Substitutions in a nanobody against aspartate 1-decarboxylase

The target was bacterial aspartate 1-decarboxylase: MLRNFLRSKIHGAVVTEANTAYVGSLAIDEDLMDLAGIQENEVVHIANVSNGERLTTYAIRAPRGSRVICANGAAAHRVSVGDKIIIFVFGWYDEREAAQHHPALVFVDRENKATHRPLREDHAQTAEEIATAEELIFLS

The starting nanobody, numbered sequentially like the target, was: DVQLQESGGGLVQAGGSLRLSCAASGSLSSFYLIGWWRQAPGKEREFVARISLSGKTFLADSVKGRFTISIDSAENTLALQMNRLKPEDTAVYYCFAQSNNEYWGQGTQVTVSS

Computed backbone of the complex, before any changes:
């Protein structure tokens, strides 16, 4: 039986452009796609931290090192330039794969540059402590 | 059918300045991503600078404070002003534009001598 699990996320990405006139997609700097294991045309889910909106679209490559996060087409109605978002991808795993599964967590700074992980992780003991540690990373 | 043409490259002493231009055959406002990339011999092409349609600029860390990117809407050109040039800035500089397709210029050589 296949079950749907978080495969990876890009946390804290800042929207750099939003274009309603283009074909719907989310353009993502190829460096970030590589770190998150996201391929071109994969379905991605977006949670907009700045306004609470959620949407589903597909990823396209932006040039490596550009630090682009660009919402195109219909996706551009749910974001504004400067918004902070979380980009999720999910995968289907059998029981053996799920038992071995560790999601890729990619955290970025205000310029969409990947940052080191973990930050103070060895003090997190519970879900509440983990959520608090994530808030401190997000704020830093 | 979009063509990009770079100009303004050349040889310059360290500490000098150059201004690159990119002329486009179509309106630059039709692209969601426009900017400059560069490639040094034996290295991968790397990001230098981009400018959004709203005029917001983004520069690579290695060039912040030294390079400025701008658009001249009247002449439909993209410019890169390069100040305080260093030998490590030596590369072929490419103009880039993207909409549904990627478009690259032919490149212009910049050589910074010590």
């Amino acid at each position: 039986m296949l079950r749907n699990f978080l495969r990876s996320k890009i946390h804290g990405a800042v929207v750099t452009e939003a274009n309603t006139a283009y074909v719907g997609s989310l353009a993502i700097d190829e460096d970030l796609m590589d770190l998150a294991g996201i391929q071109e045309n994969e379905v991605v889910h977006i949670a907009n931290v700045s306004n609470g909106e959620r949407l589903t679209t597909y990823a396209i490559r932006a040039p490596r090192g550009s630090r682009v996060i660009c919402a195109n087409g219909a996706a551009a109605h749910r974001v504004s330039v400067g918004d902070k978002i979380i980009i999720f991808v999910f995968g289907w795993y059998d029981e053996r794969e799920a038992a071995q599964h560790h999601p890729a967590l990619v955290f970025v700074d205000r310029e969409n540059k990947a940052t080191h992980r973990p930050l103070r992780e060895d003090h997190a003991q519970t879900a509440e402590e983990i959520a608090t540690a994530e808030e401190l990373i997000f704020l830093s | 059918d979009v063509q990009l043409q770079e100009s303004g490259g050349g040889l310059v002493q360290a500490g000098g300045s150059l201004r690159l231009s990119c002329a486009a055959s179509g309106s630059l406002s039709s692209f969601y991503l426009i900017g400059w990339w560069r490639q040094a011999p034996g290295k991968e092409r790397e990001f230098v600078a981009r400018i959004s349609l709203s005029g917001k600029t983004f520069l690579a860390d290695s060039v912040k404070g030294r390079f400025t990117i701008s658009i001249d809407s009247a002449e439909n050109t993209l410019a890169l002003q390069m100040n305080r040039l260093k030998p490590e800035d030596t590369a072929v500089y490419y103009c880039f534009a993207q909409s549904n397709n990627e478009y690259w210029g032919q490149g212009t050589q910049v050589t910074v001598s010590s």

Every structure and binding effect described here is a computed prediction, not a measurement.

The first variant, S29I/S52R, was predicted to bind worse than the starting design. The two serines had only grazed the target, S29 at Y22 and S52 at E17. With larger side chains there, the nanobody could not be placed reliably, so no new contacts could explain the drop.

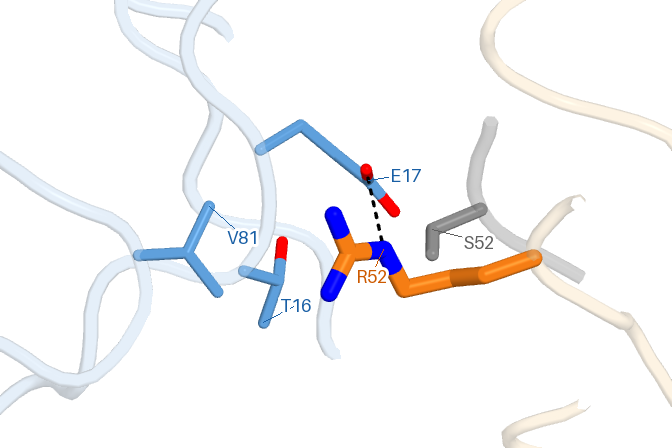
S52R beside target T16, E17 and V81, with the old side chain gray, the new one orange and target residues blue. These views use one predicted model apiece and draw its polar contacts as dashes; the description keeps to bonds found in a majority of the models.

Y32N/L33G/F96Y was disfavored by the calculation. In CDR1, Y32 had lain against target N19, Y22, A27 and C70, and L33 against P63 and V68, while F96 in CDR3 also met P63. The binding mode became uncertain, plausibly because asparagine and glycine offered much less nonpolar surface.

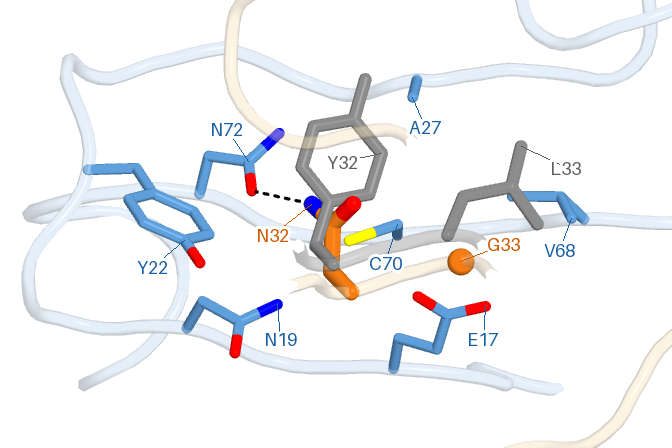
Y32N/L33G with target N19, Y22, A27, V68 and C70.

Y32F/S52R was predicted to be tolerated, with about the same result as the baseline, which stayed in place. F32 lacked the old backbone hydrogen bond to target Y22 but kept the packing and added I60 and N72. R52 hydrogen-bonded to the backbone of target T16 and rested against E17 and V81. Since arginine could fit here, S29I became the likelier culprit in the first variant.

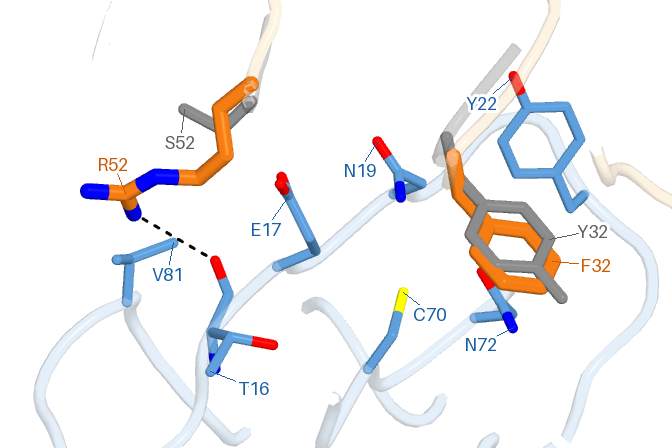
Y32F/S52R with target T16, E17, Y22, C70, N72 and V81.

Computed binding went down with R50Q/S99V. R50 in CDR2 had hydrogen-bonded to the backbone of target S66 and leaned on V68, and S99 in CDR3 had touched target Y22. No dependable pose emerged, but the shorter glutamine may have failed to reach that backbone.

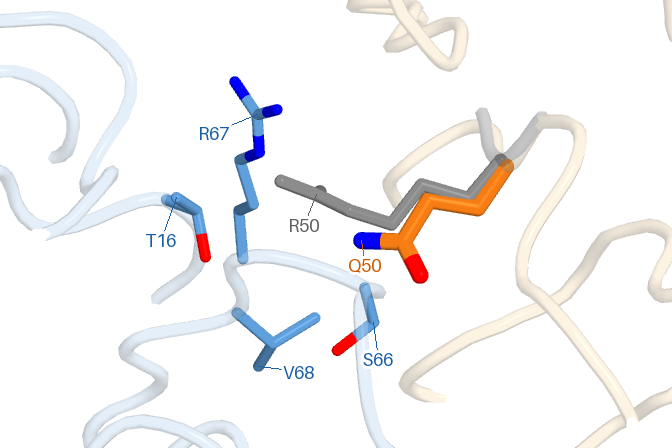
R50Q overlaid on the baseline pose, near target S66, R67 and V68.

Y32W/L33A was predicted to destabilize the complex, and its placement was unresolved. Tryptophan preserved an aromatic ring at a position facing target Y22 and C70, whereas alanine removed most of the side chain that had covered target P63 and V68. Either change could have been responsible.

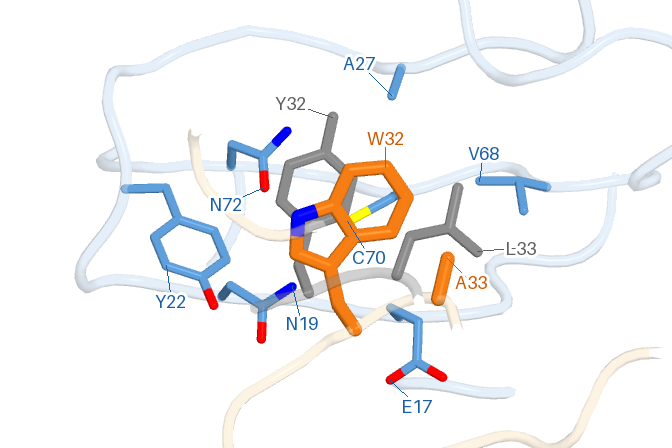
Y32W/L33A with target Y22, A27, V68 and C70.

S30D/Y32W was predicted to be advantageous and became the baseline. D30 kept the backbone hydrogen bond to target Y22. W32 lay against target Y22, A27 and C70 and extended to V68 and N72. The nanobody's F58 also met target R67, although F31 and position 32 lost their backbone bonds to Y22. The broader ring may have covered this patch better, though D30 could share the credit. The result also cast suspicion on L33A in the previous variant.

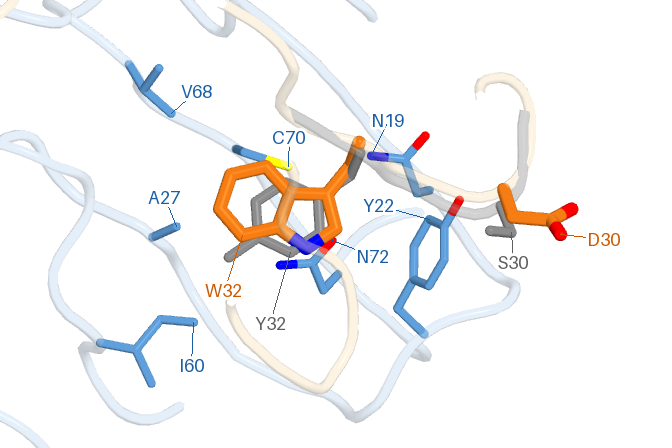
S30D/Y32W with target Y22, A27, V68, C70 and N72.

The calculation strongly disfavored W32L/S52I/F58D and found no reliable arrangement for it. Leucine replaced the broad ring on the target's Y22 and C70 patch, isoleucine added bulk near target E17, and aspartate replaced a ring that had touched target R67 and E111. Lost aromatic packing was a plausible cause, as was repulsion from E111.

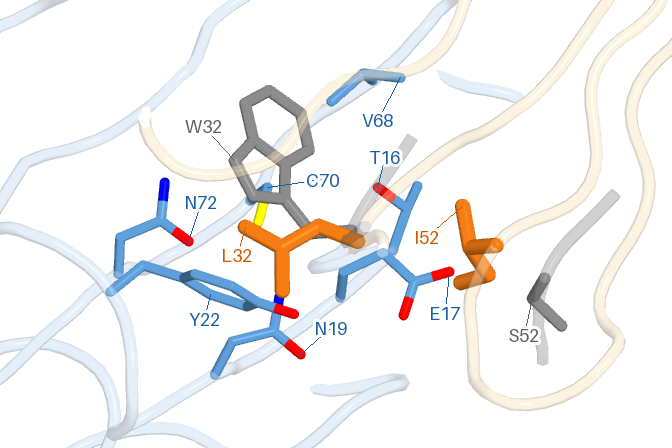
W32L/S52I overlaid on the baseline pose, near target T16, E17, Y22 and C70.

S29R/Q98F was predicted to bind much worse. S29 had only brushed target Y22, and Q98 in CDR3 had been just as loosely associated with target R61 and P63. The pose became uncertain, and such faint original contacts did not explain so large a loss.

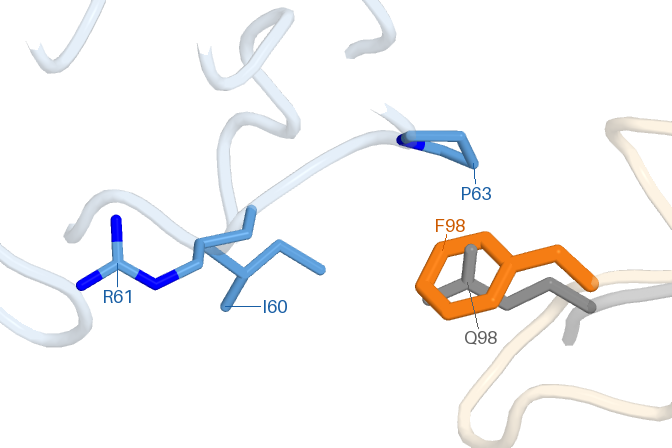
Q98F beside target I60, R61 and P63.

With Q98M/E102Q, computed binding went up sharply, and this variant became the baseline. M98 made only light contact with target I60, R61 and P63. E102 had lacked a steady partner, but Q102 hydrogen-bonded to the backbone of target R61, and framework W37 gained a bond to the backbone of target R64. An amide can donate a hydrogen bond where a carboxylate cannot, which may have helped, but neither substitution was tested alone.

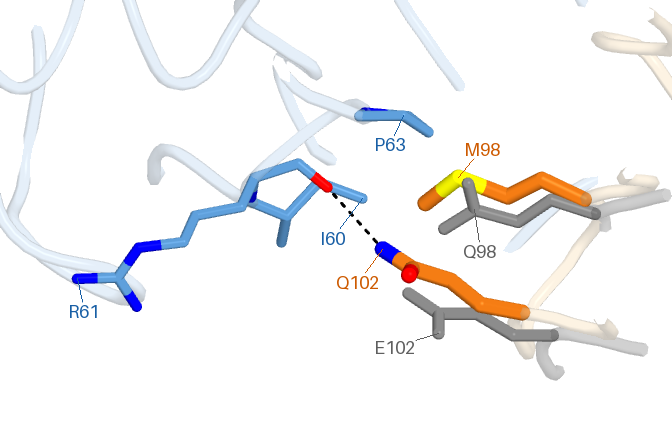
Q98M/E102Q beside target I60, R61 and P63.

S29L/R50L/L53R was predicted to be highly damaging, and the complex could not be modelled with confidence. S29 and L53 had been peripheral, both skimming target Y22. The clearest chemical loss was at position 50, where a leucine side chain could not hydrogen-bond to target S66.

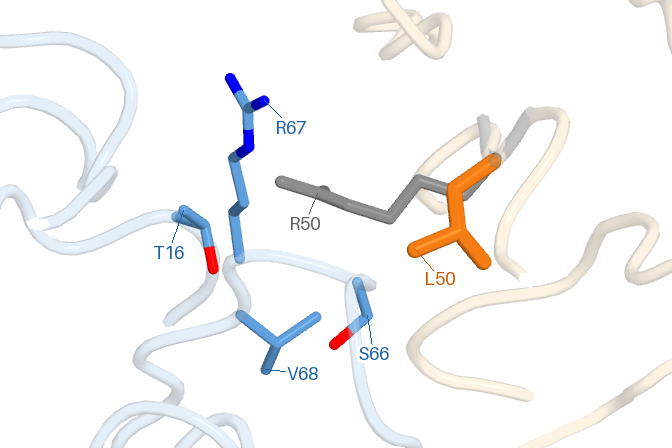
R50L overlaid on the baseline pose, near target S66, R67 and V68.

L33F/S52E was also predicted to bind far worse. F33 still covered target P63 and V68, but neighboring W32 lost target A27 and V68, and the nanobody's S99 lost target Y22. E52 touched target T16 while bringing its negative charge close to E17. Crowding by the new ring and charge repulsion were both reasonable explanations.

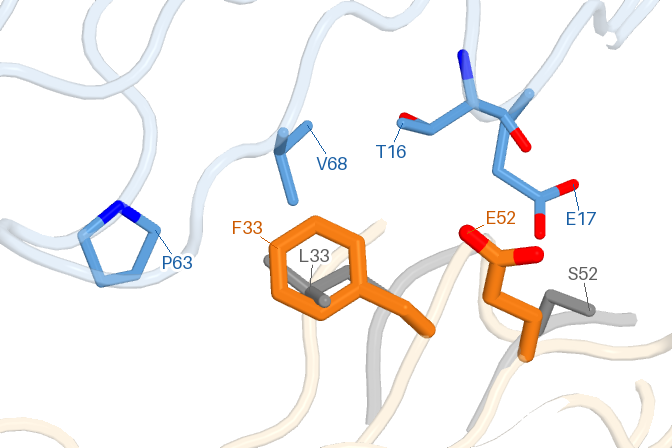
L33F/S52E with target T16, E17, P63 and V68.

Computed binding fell steeply for R50K/M98L, which had no trustworthy pose. Lysine retained the positive charge but not the guanidinium group of the arginine that had bonded to target S66, suggesting that charge alone might be insufficient. Branched leucine could also have fitted less well than flexible methionine near target R61 and P63.

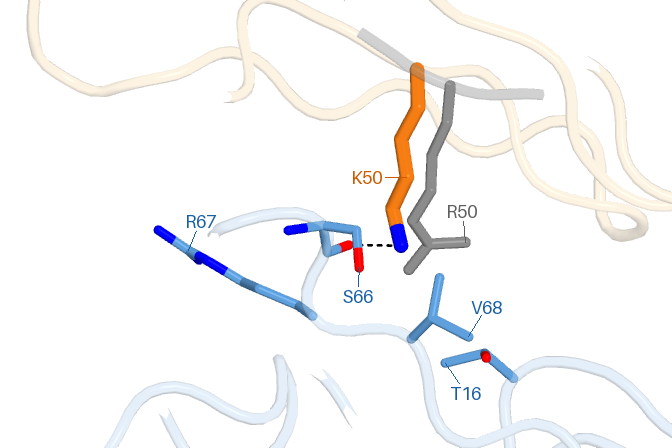
R50K with target S66, R67 and V68.

L33M/R50Y/L53V was predicted to destabilize the complex severely. M33 kept the contacts with target P63 and V68, and Y50 lay against S66 and V68 without the hydrogen bond. V53 no longer reached target Y22. The nanobody's S52 gained a bond to target E17, while its K64 lost a salt bridge to target E111. Packing at position 50 apparently could not replace arginine's bond, though the other substitutions clouded that inference.

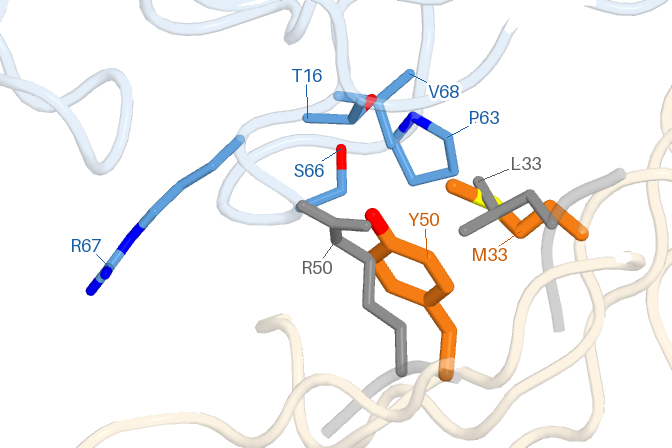
L33M/R50Y with target P63, S66, R67 and V68.

W32F/S52L was heavily disfavored by the calculation. F32 held on to target Y22, A27, C70 and N72 but gave up the N19 and V68 contacts that tryptophan made in this baseline. L52 only grazed target T16 and E17. The smaller ring may have covered too little of the patch.

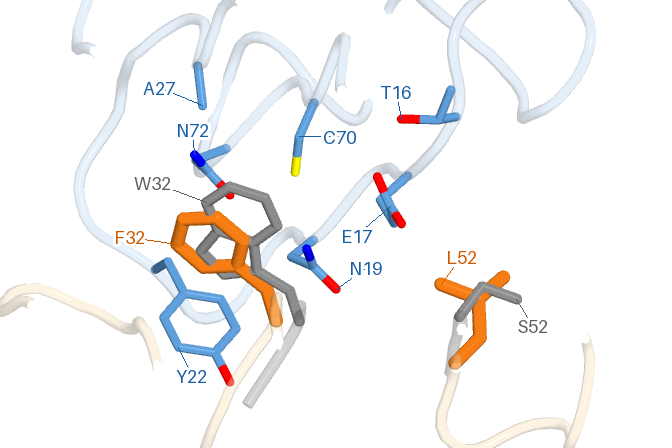
W32F/S52L with target T16, E17, N19, Y22, A27 and C70.

S52L/L53K/F58L was predicted to stabilize the complex and was kept. L52 now settled against target T16 and E17, and K53 hydrogen-bonded to target Y22, which leucine had only skimmed. L58 met target R67, whereas F58 had no steady contact in this baseline. The nanobody's S54 gained backbone and side-chain bonds to target E17, although R50 lost target V68 and K64 lost its salt bridge to target E111. A better-seated CDR2 may have outweighed those losses. The presence of L52 here also made W32F the likelier problem in the preceding variant.

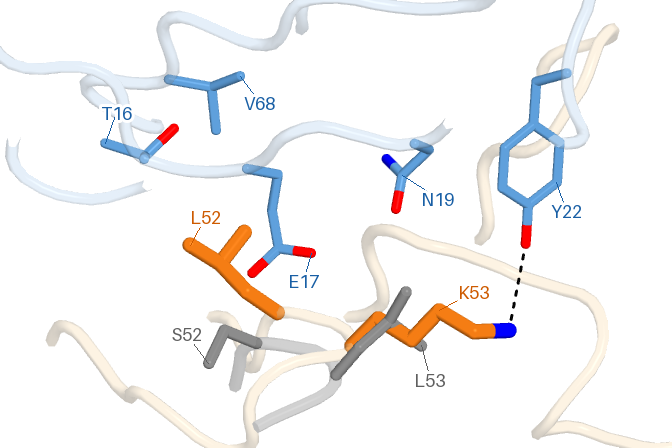
S52L/L53K with target T16, E17, N19 and Y22.

That variant was the best overall. It carried S30D/Y32W/S52L/L53K/F58L/Q98M/E102Q, had a confidently modelled interface and was predicted to bind far better than the starting design.

Its sequence was: DVQLQESGGGLVQAGGSLRLSCAASGSLSDFWLIGWWRQAPGKEREFVARILKSGKTLLADSVKGRFTISIDSAENTLALQMNRLKPEDTAVYYCFAMSNNQYWGQGTQVTVSS

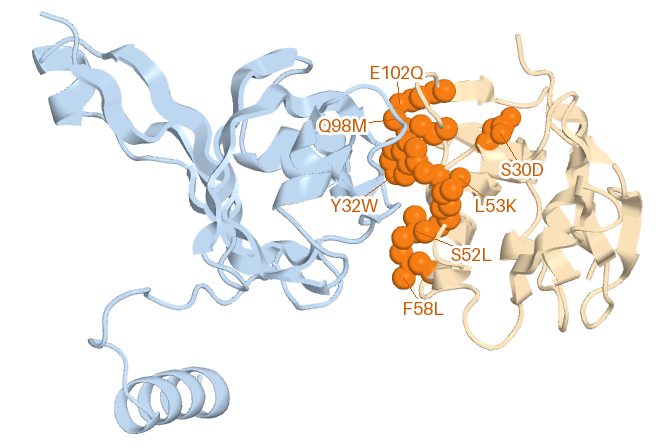
The final complex, with the target pale blue, the nanobody pale orange and side chains that differ from the start as orange spheres.

For this target, the predictions favored a large aromatic at nanobody position 32, preferably tryptophan, over target Y22, A27, V68 and C70. They favored leucine at 33, with W37 and F96, around target P63, and F47 against target G65 and S66. Hydrogen bonds to the target backbone surrounded this packing: R50 to S66, Q102 to R61, W37 to R64, N100 to V23 and the D30 backbone to Y22. In CDR2, the favored combination was nonpolar L52 and L58 with polar K53 and S54, the latter two bonding to target Y22 and E17, respectively.

The predictions argued against replacing R50 or L33, enlarging S29, putting a nonaromatic residue at 32, or placing an acid at 52 near target E17. At 98, methionine appeared in a favored variant, while phenylalanine and leucine appeared only in disfavored ones. Every variant combined substitutions, so these preferences remained inferences about individual positions.